Student: The target is BetU, a glycine betaine transporter from Enterobacterales: MRRDLTKRESLSMATIAPTAARNPIPWQRRLRNIAYLPKRSLVKRFMDDVIQPAMTLVQEELNKQGTISHISDTVEDRIRLEVDLGNELNFIYEVRLRGYSSPTFALAAMDNNEQQTEQHRYYRAEVYLKEGGQNYDVMGWNQEQLINDILDQYEKHLHFLHLVR

The starting minibinder is: SEALEEARKLLSGESPSASDLVDWLREELRRKGYSEEEVEAAAWDAFMIVYGPDPDASVEEVVEDLRDPLELVDQ

The two are predicted to dock like this:
Amino acid sequence: MRRDLTKRESLSMATIAPTAARNPIPWQRRLRNIAYLPKRSLVKRFMDDVIQPAMTLVQEELNKQGTISHISDTVEDRIRLEVDLGNELNFIYEVRLRGYSSPTFALAAMDNNEQQTEQHRYYRAEVYLKEGGQNYDVMGWNQEQLINDILDQYEKHLHFLHLVR
Amino acid sequence: SEALEEARKLLSGESPSASDLVDWLREELRRKGYSEEEVEAAAWDAFMIVYGPDPDASVEEVVEDLRDPLELVDQ
Repeated sequence: MRRDLTKRESLSMATIAPTAARNPIPWQRRLRNIAYLPKRSLVKRFMDDVIQPAMTLVQEELNKQGTISHISDTVEDRIRLEVDLGNELNFIYEVRLRGYSSPTFALAAMDNNEQQTEQHRYYRAEVYLKEGGQNYDVMGWNQEQLINDILDQYEKHLHFLHLVR
Repeated sequence: SEALEEARKLLSGESPSASDLVDWLREELRRKGYSEEEVEAAAWDAFMIVYGPDPDASVEEVVEDLRDPLELVDQ
């Protein structure tokens, strides 16, 4: 790391009023950001801002090309694109908000107590495919990256079914 | 700084887009010759800051939090 944290301490820390909780001053907010693991709300914003629109674009293009597909987002913490290829042959691309226990180093920074609560969790957006197997993290992707992944997985699914493309 | 001003524009327009800011940062750092590992590390920091802990933060506060990754663009 190129940063020397001792030289980056702000002299403004000595002059700041204690009531900054409502409007955190720059160094307090920087400290929070350094220690921050993704909260549920961050992942929800990401899913709304990137995942849902990307799936919608794919669904709309599939429909224009004559392939029936739909997006299901009524189940909490899940957005699911399903392409109708015939009953059990359907392609399913699903992104789930999934929670994890915070790593020990992050918990030590907050409360040096072995007793952890559900509030010490972090979250990720992960892809789940119908075939099962490994899920994978898509946090931080843009729409183009997600669209390309949907298409890659769709192509693999069709190849697995031995369908000519 | 040009990078801070561009970030302000991307976050304060009629249709502000956190995703567009992160994409712009990736493109600028690639243009400057940073490795993909360096680009993605900076992009992750920006992603966490923009989507991160306080949706009520002002644009000015978010832009100031982005100073470190944005300074890489201005080198």

How does it sit?

Tutor: The structures and binding effects here all come from computation, not measurement. Binder helix 3 lays W44, F47, M48 and Y51 across a largely hydrophobic target patch including Y36, P38, L42, F46 and M139. From helix 2, D23 and R26 hydrogen-bond to a target loop at N142 and G140.

Student: What does A18P do? That helix 2 alanine only grazes target D49.

Tutor: The predicted effect is positive, and this variant becomes the reference, the design that mutations are added to and compared with. The pose shifts, but proline also just grazes D49, so the contacts don't explain the gain.

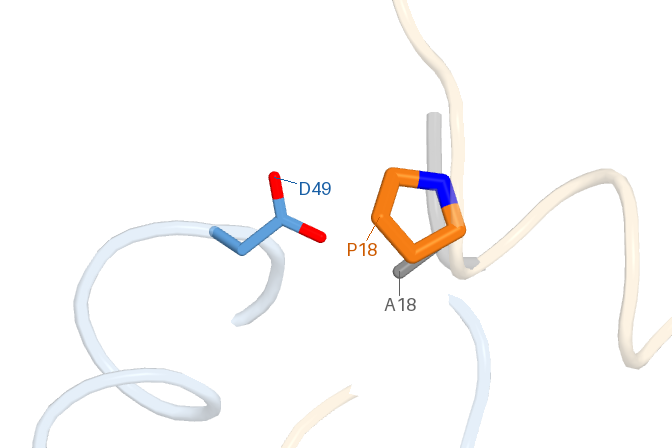
A18P near target D49, with the old side chain gray, the new one orange and the target blue. Throughout, dashed lines are the polar contacts of just the one model drawn; the text counts only contacts that most of the models share.

Student: And R26Q, at the arginine that bonds to target G140's backbone?

Tutor: It is predicted to diminish binding sharply, leaving no reliable pose. Glutamine is shorter and uncharged, and may be unable to keep that bond.

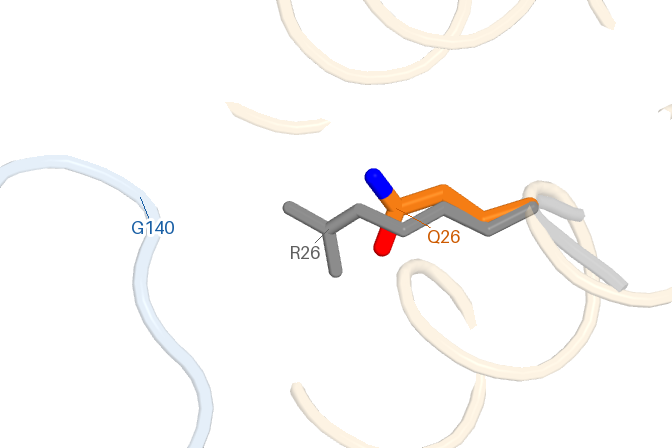
R26Q beside target G140.

Student: G33E changes a loop glycine with no lasting target contact. What happens?

Tutor: Predicted binding is about unchanged, so the reference stays. The pose moves, but glutamate finds no steady partner either.

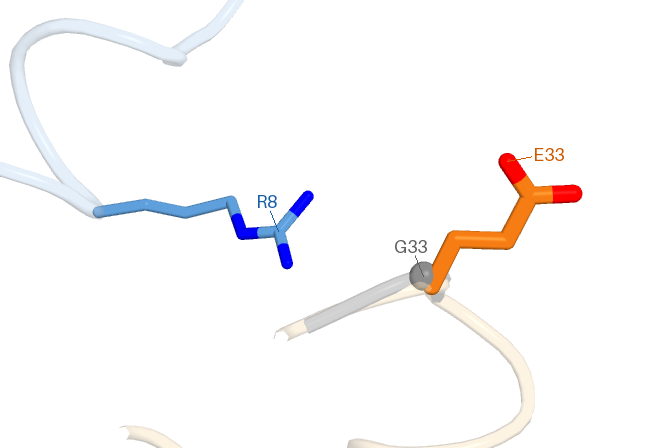
G33E with target R8.

Student: What about A42D with F47M? In helix 3, A42 brushes target R29, while F47 rests against target L42, F46, M139 and G140.

Tutor: Together their predicted effect is strongly negative, and the binder cannot be placed with confidence. Losing the ring or adding the charge could be responsible; this pair alone cannot separate them.

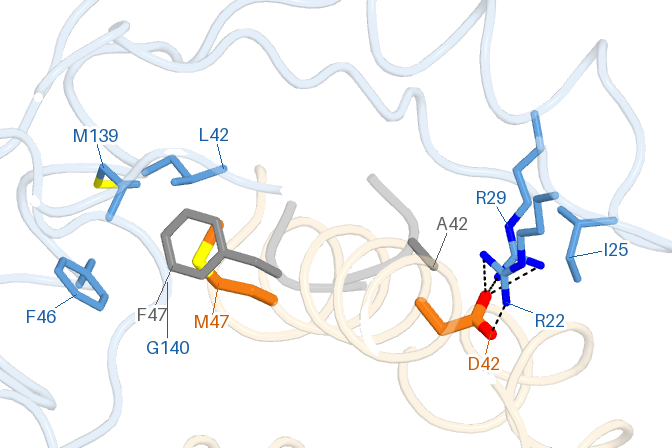
A42D and F47M with target R29, L42, F46, M139 and G140.

Student: How does D68T fare, at a helix 4 aspartate lacking a steady target partner?

Tutor: The predicted effect is neutral, and it isn't kept. Threonine also lacks a partner, though in the shifted pose binder P53 meets target Y36 and binder D65 pairs with target R29. Extra contacts need not mean a better design.

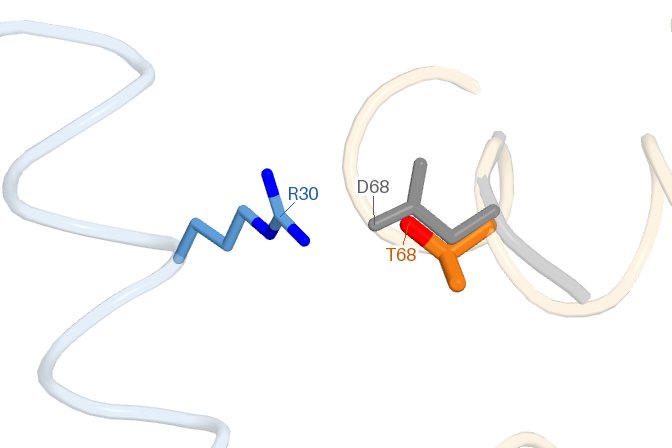
D68T with target R30.

Student: In the reference, binder W44 lies against target N33, P38 and M139. What does W44M do?

Tutor: It is predicted to boost binding greatly, and joins A18P in the reference. Methionine keeps N33 and M139 as the binder resettles. Binder E38 gains target P26, binder D45 hydrogen-bonds to target Y36, and binder D68 forms a salt bridge with target R32, although binder M48 leaves target L42. A slimmer, flexible side chain probably lets helix 3 seat better.

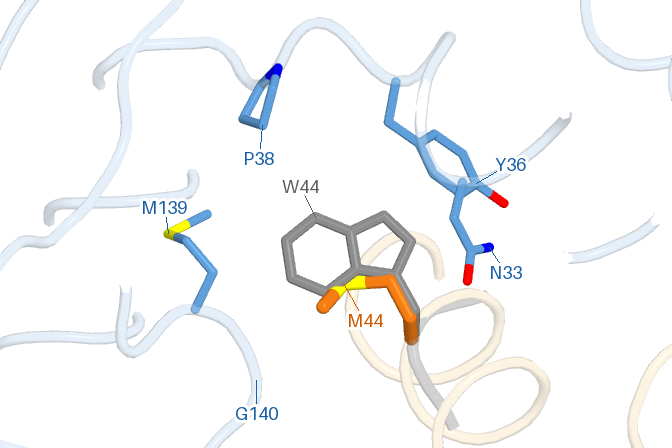
W44M among target N33, Y36, P38 and M139.

Student: And S19T with E38R? S19, in helix 2, skims target D49, V50 and N142; E38, in helix 3, touches target P26.

Tutor: The predicted effect is very negative, with no dependable pose. Arginine might be repelled by this arginine-rich target region, or branched threonine might crowd helix 2, but neither is isolated.

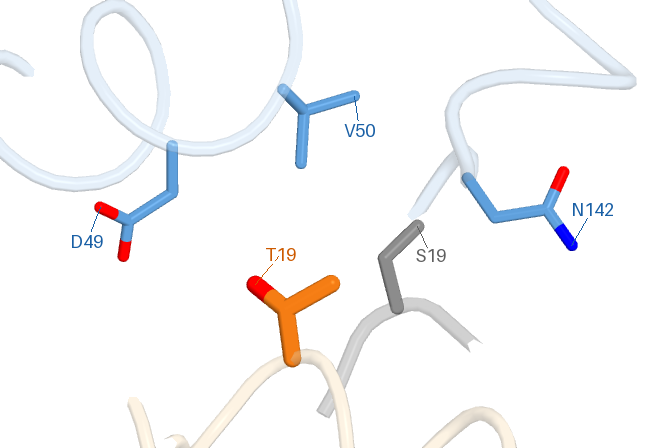
S19T near target D49, V50 and N142.

Student: What if that glutamate against target P26 gets E38D instead?

Tutor: Predicted binding hardly changes, and the reference keeps glutamate. Aspartate retains both the charge and the P26 contact, so exact length seems unimportant.

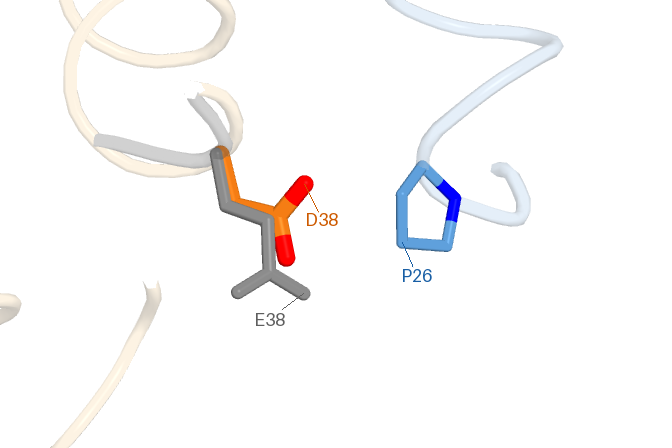
E38D beside target P26.

Student: A41, in helix 3, sits against target R29. What about A41D?

Tutor: That is predicted to diminish binding greatly. Aspartate reaches target P24 and forms a salt bridge with R32, but the binder shifts, losing contacts from E38, M44 and D45 to target P26, N33 and Y36 respectively. Small alanine apparently allows a fit worth more than the new charge pair.

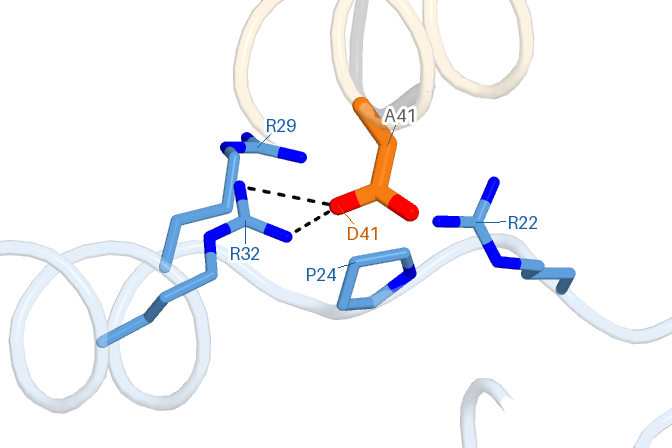
A41D with target P24, R29 and R32.

Student: How about M44H with Y51W? Binder M44 touches target N33 and M139. Binder Y51 lies along target L42, R45, F46 and D49, hydrogen-bonding to D49 and, through its backbone, R45.

Tutor: Their predicted effect is strongly negative, and no convincing pose emerges. Tryptophan is bulkier than tyrosine and lacks its hydroxyl, while histidine is more polar than methionine. Either could spoil the fit.

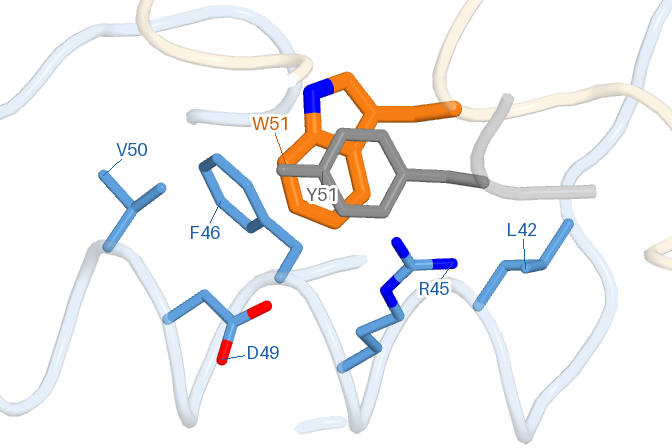
Y51W with target L42, R45, F46 and D49.

Student: Binder D45, in helix 3, forms salt bridges with target R29 and R32 and hydrogen bonds with N33 and Y36. What does D45F do?

Tutor: It is predicted to diminish binding severely. Phenylalanine merely brushes target L11, and in the altered pose binder A41 and M44 lose target R29 and N33. The likely cause is that a nonpolar ring cannot sustain the carboxylate's polar network.

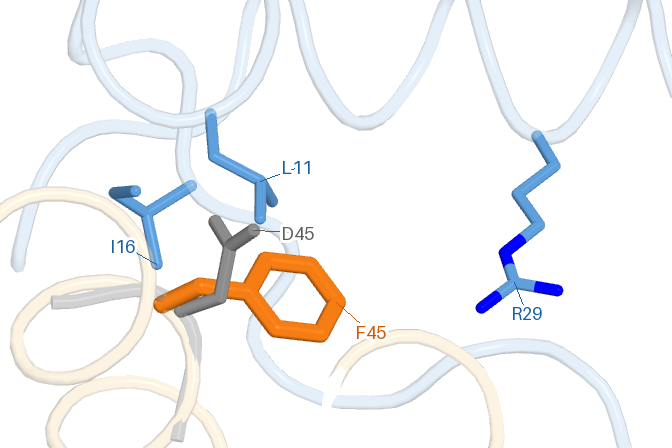
D45F with target L11, I16 and R29.

Student: And E71Y, at a helix 4 position without consistent target contact?

Tutor: The predicted effect is negative. Tyrosine gains no steady partner, the pose shifts, and binder D45 loses its bond to target N33. The cost may therefore be indirect.

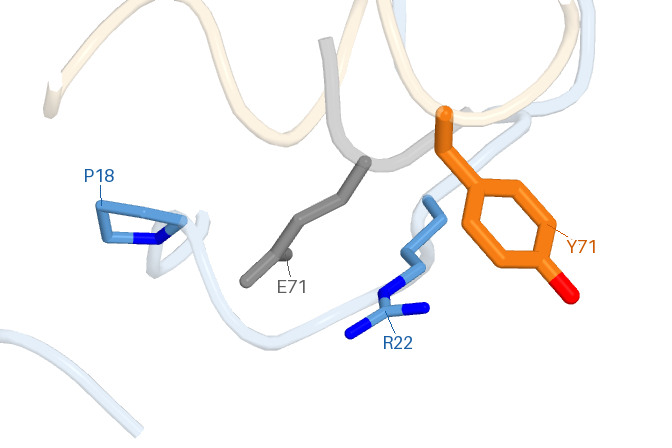
E71Y with target P18 and R22.

Student: D65, also in helix 4, has no stable contact in the reference. What of D65E?

Tutor: It leaves predicted binding about level and isn't carried forward. The longer acid just grazes target T15, apparently too lightly to matter.

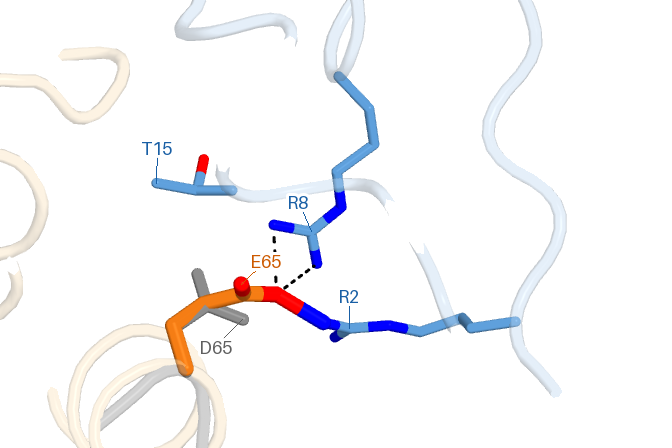
D65E with target R2, R8 and T15.

Student: What about M48I, where the helix 3 methionine nestles against target Y36 and P38?

Tutor: A large negative effect is predicted. Isoleucine touches target N33 and Y36 but leaves P38, and binder D45 loses its Y36 bond as the pose moves. A shorter, branched side chain probably cannot follow methionine's path.

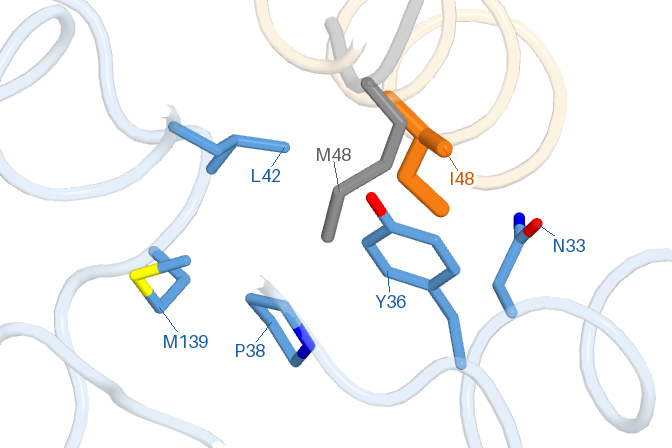
M48I among target N33, Y36, P38 and L42.

Student: Suppose A41D comes with M44Y, changing the alanine against target R29 and the methionine against target N33 and M139?

Tutor: The pair is predicted to diminish binding greatly. Aspartate has no steady contact, and tyrosine keeps only M139. The shifted binder loses E38's contact with target P26 and D45's salt bridges to target R29 and R32. A41D fares badly alone, so tyrosine's share is unclear.

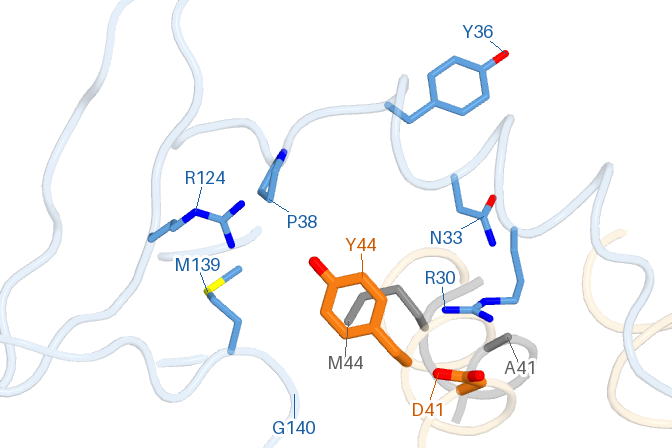
A41D and M44Y with target N33, Y36, P38 and M139.

Student: And F47M alone, replacing the ring against target L42, F46, M139 and G140?

Tutor: Its predicted effect is strongly negative, with no trustworthy placement. This patch seems to need a broad, rigid ring. F47M could thus account for the earlier result with A42D, though that doesn't show A42D is harmless.

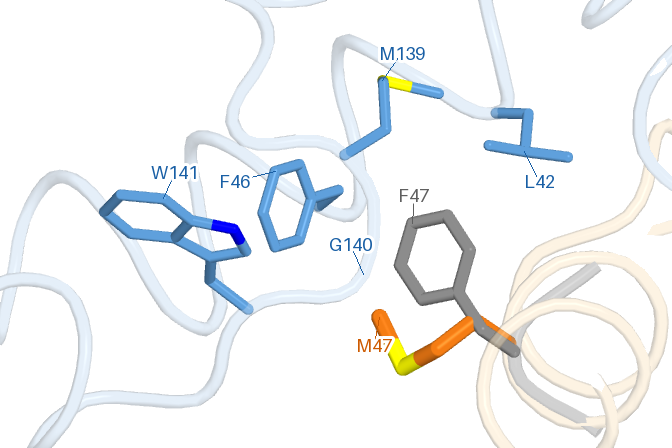
F47M among target L42, F46, M139 and G140.

Student: Binder D23 touches and hydrogen-bonds to target N142. What does D23N do?

Tutor: It is predicted to diminish binding. Asparagine keeps both interactions, but the pose shifts and binder D45 loses its bond to target N33. A charged acceptor may hold N142 better, though the local contacts don't settle that.

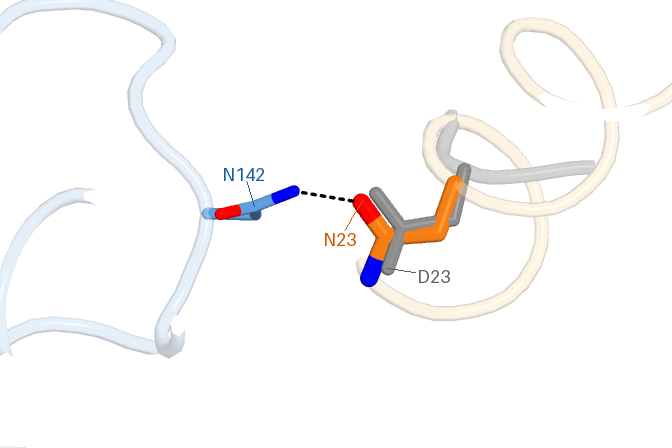
D23N beside target N142.

Student: What about P53S with L72Y? Binder P53, in a loop, bonds through its backbone to target R45, and L72, in helix 4, skims target R29.

Tutor: The predicted effect is positive, and both enter the reference. Serine only brushes R45, while tyrosine settles on target I25 and P26. Binder Y34 gains target R22, I25 and a hydrogen bond to N23's backbone, as binder E38 leaves target P26. Broader packing on this target loop may explain the gain, but neither mutation can be credited alone.

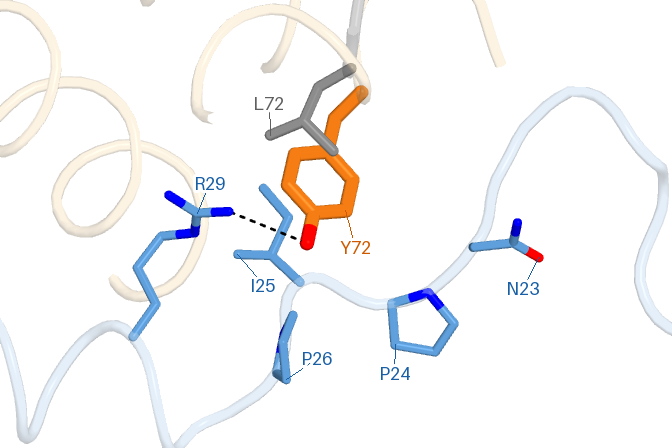
L72Y with target N23, P24, I25, P26 and R29.

Student: Which design is best overall?

Tutor: The one carrying A18P, W44M, P53S and L72Y. Its interface is confidently modelled, and its predicted binding is far better than at the start: SEALEEARKLLSGESPSPSDLVDWLREELRRKGYSEEEVEAAAMDAFMIVYGSDPDASVEEVVEDLRDPLEYVDQ

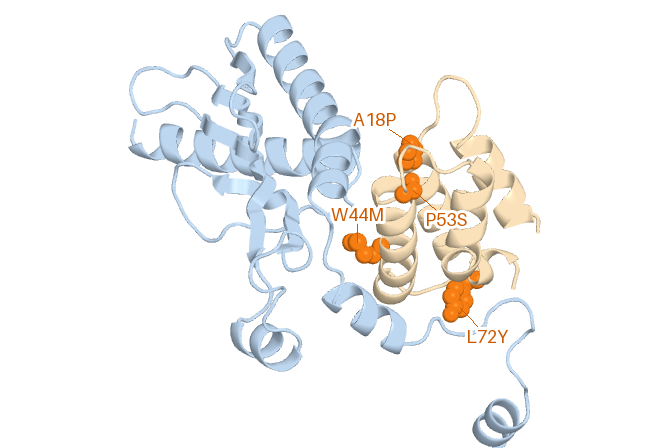
The final complex, with the target pale blue, the binder pale orange and mutated side chains as orange spheres.

Student: So what does this target want from a binder?

Tutor: The predictions favor a hydrophobic face on helix 3: phenylalanine at 47 against target L42, F46 and M139, flexible methionines at 44 and 48, and probably tyrosine at 51 for target D49. Alongside, they favor a small alanine at 41 and aspartate at 45 for target R29, R32 and Y36. Binder D23 and R26 hold the target's G140 and N142 loop. Proline at 18 is also favored, as is serine at 53 together with tyrosine at 72.

They argue against tryptophan at 44, branching at 48, an acid at 41, losing the ring at 47, and removing the charge at 23, 26, 45 or 71.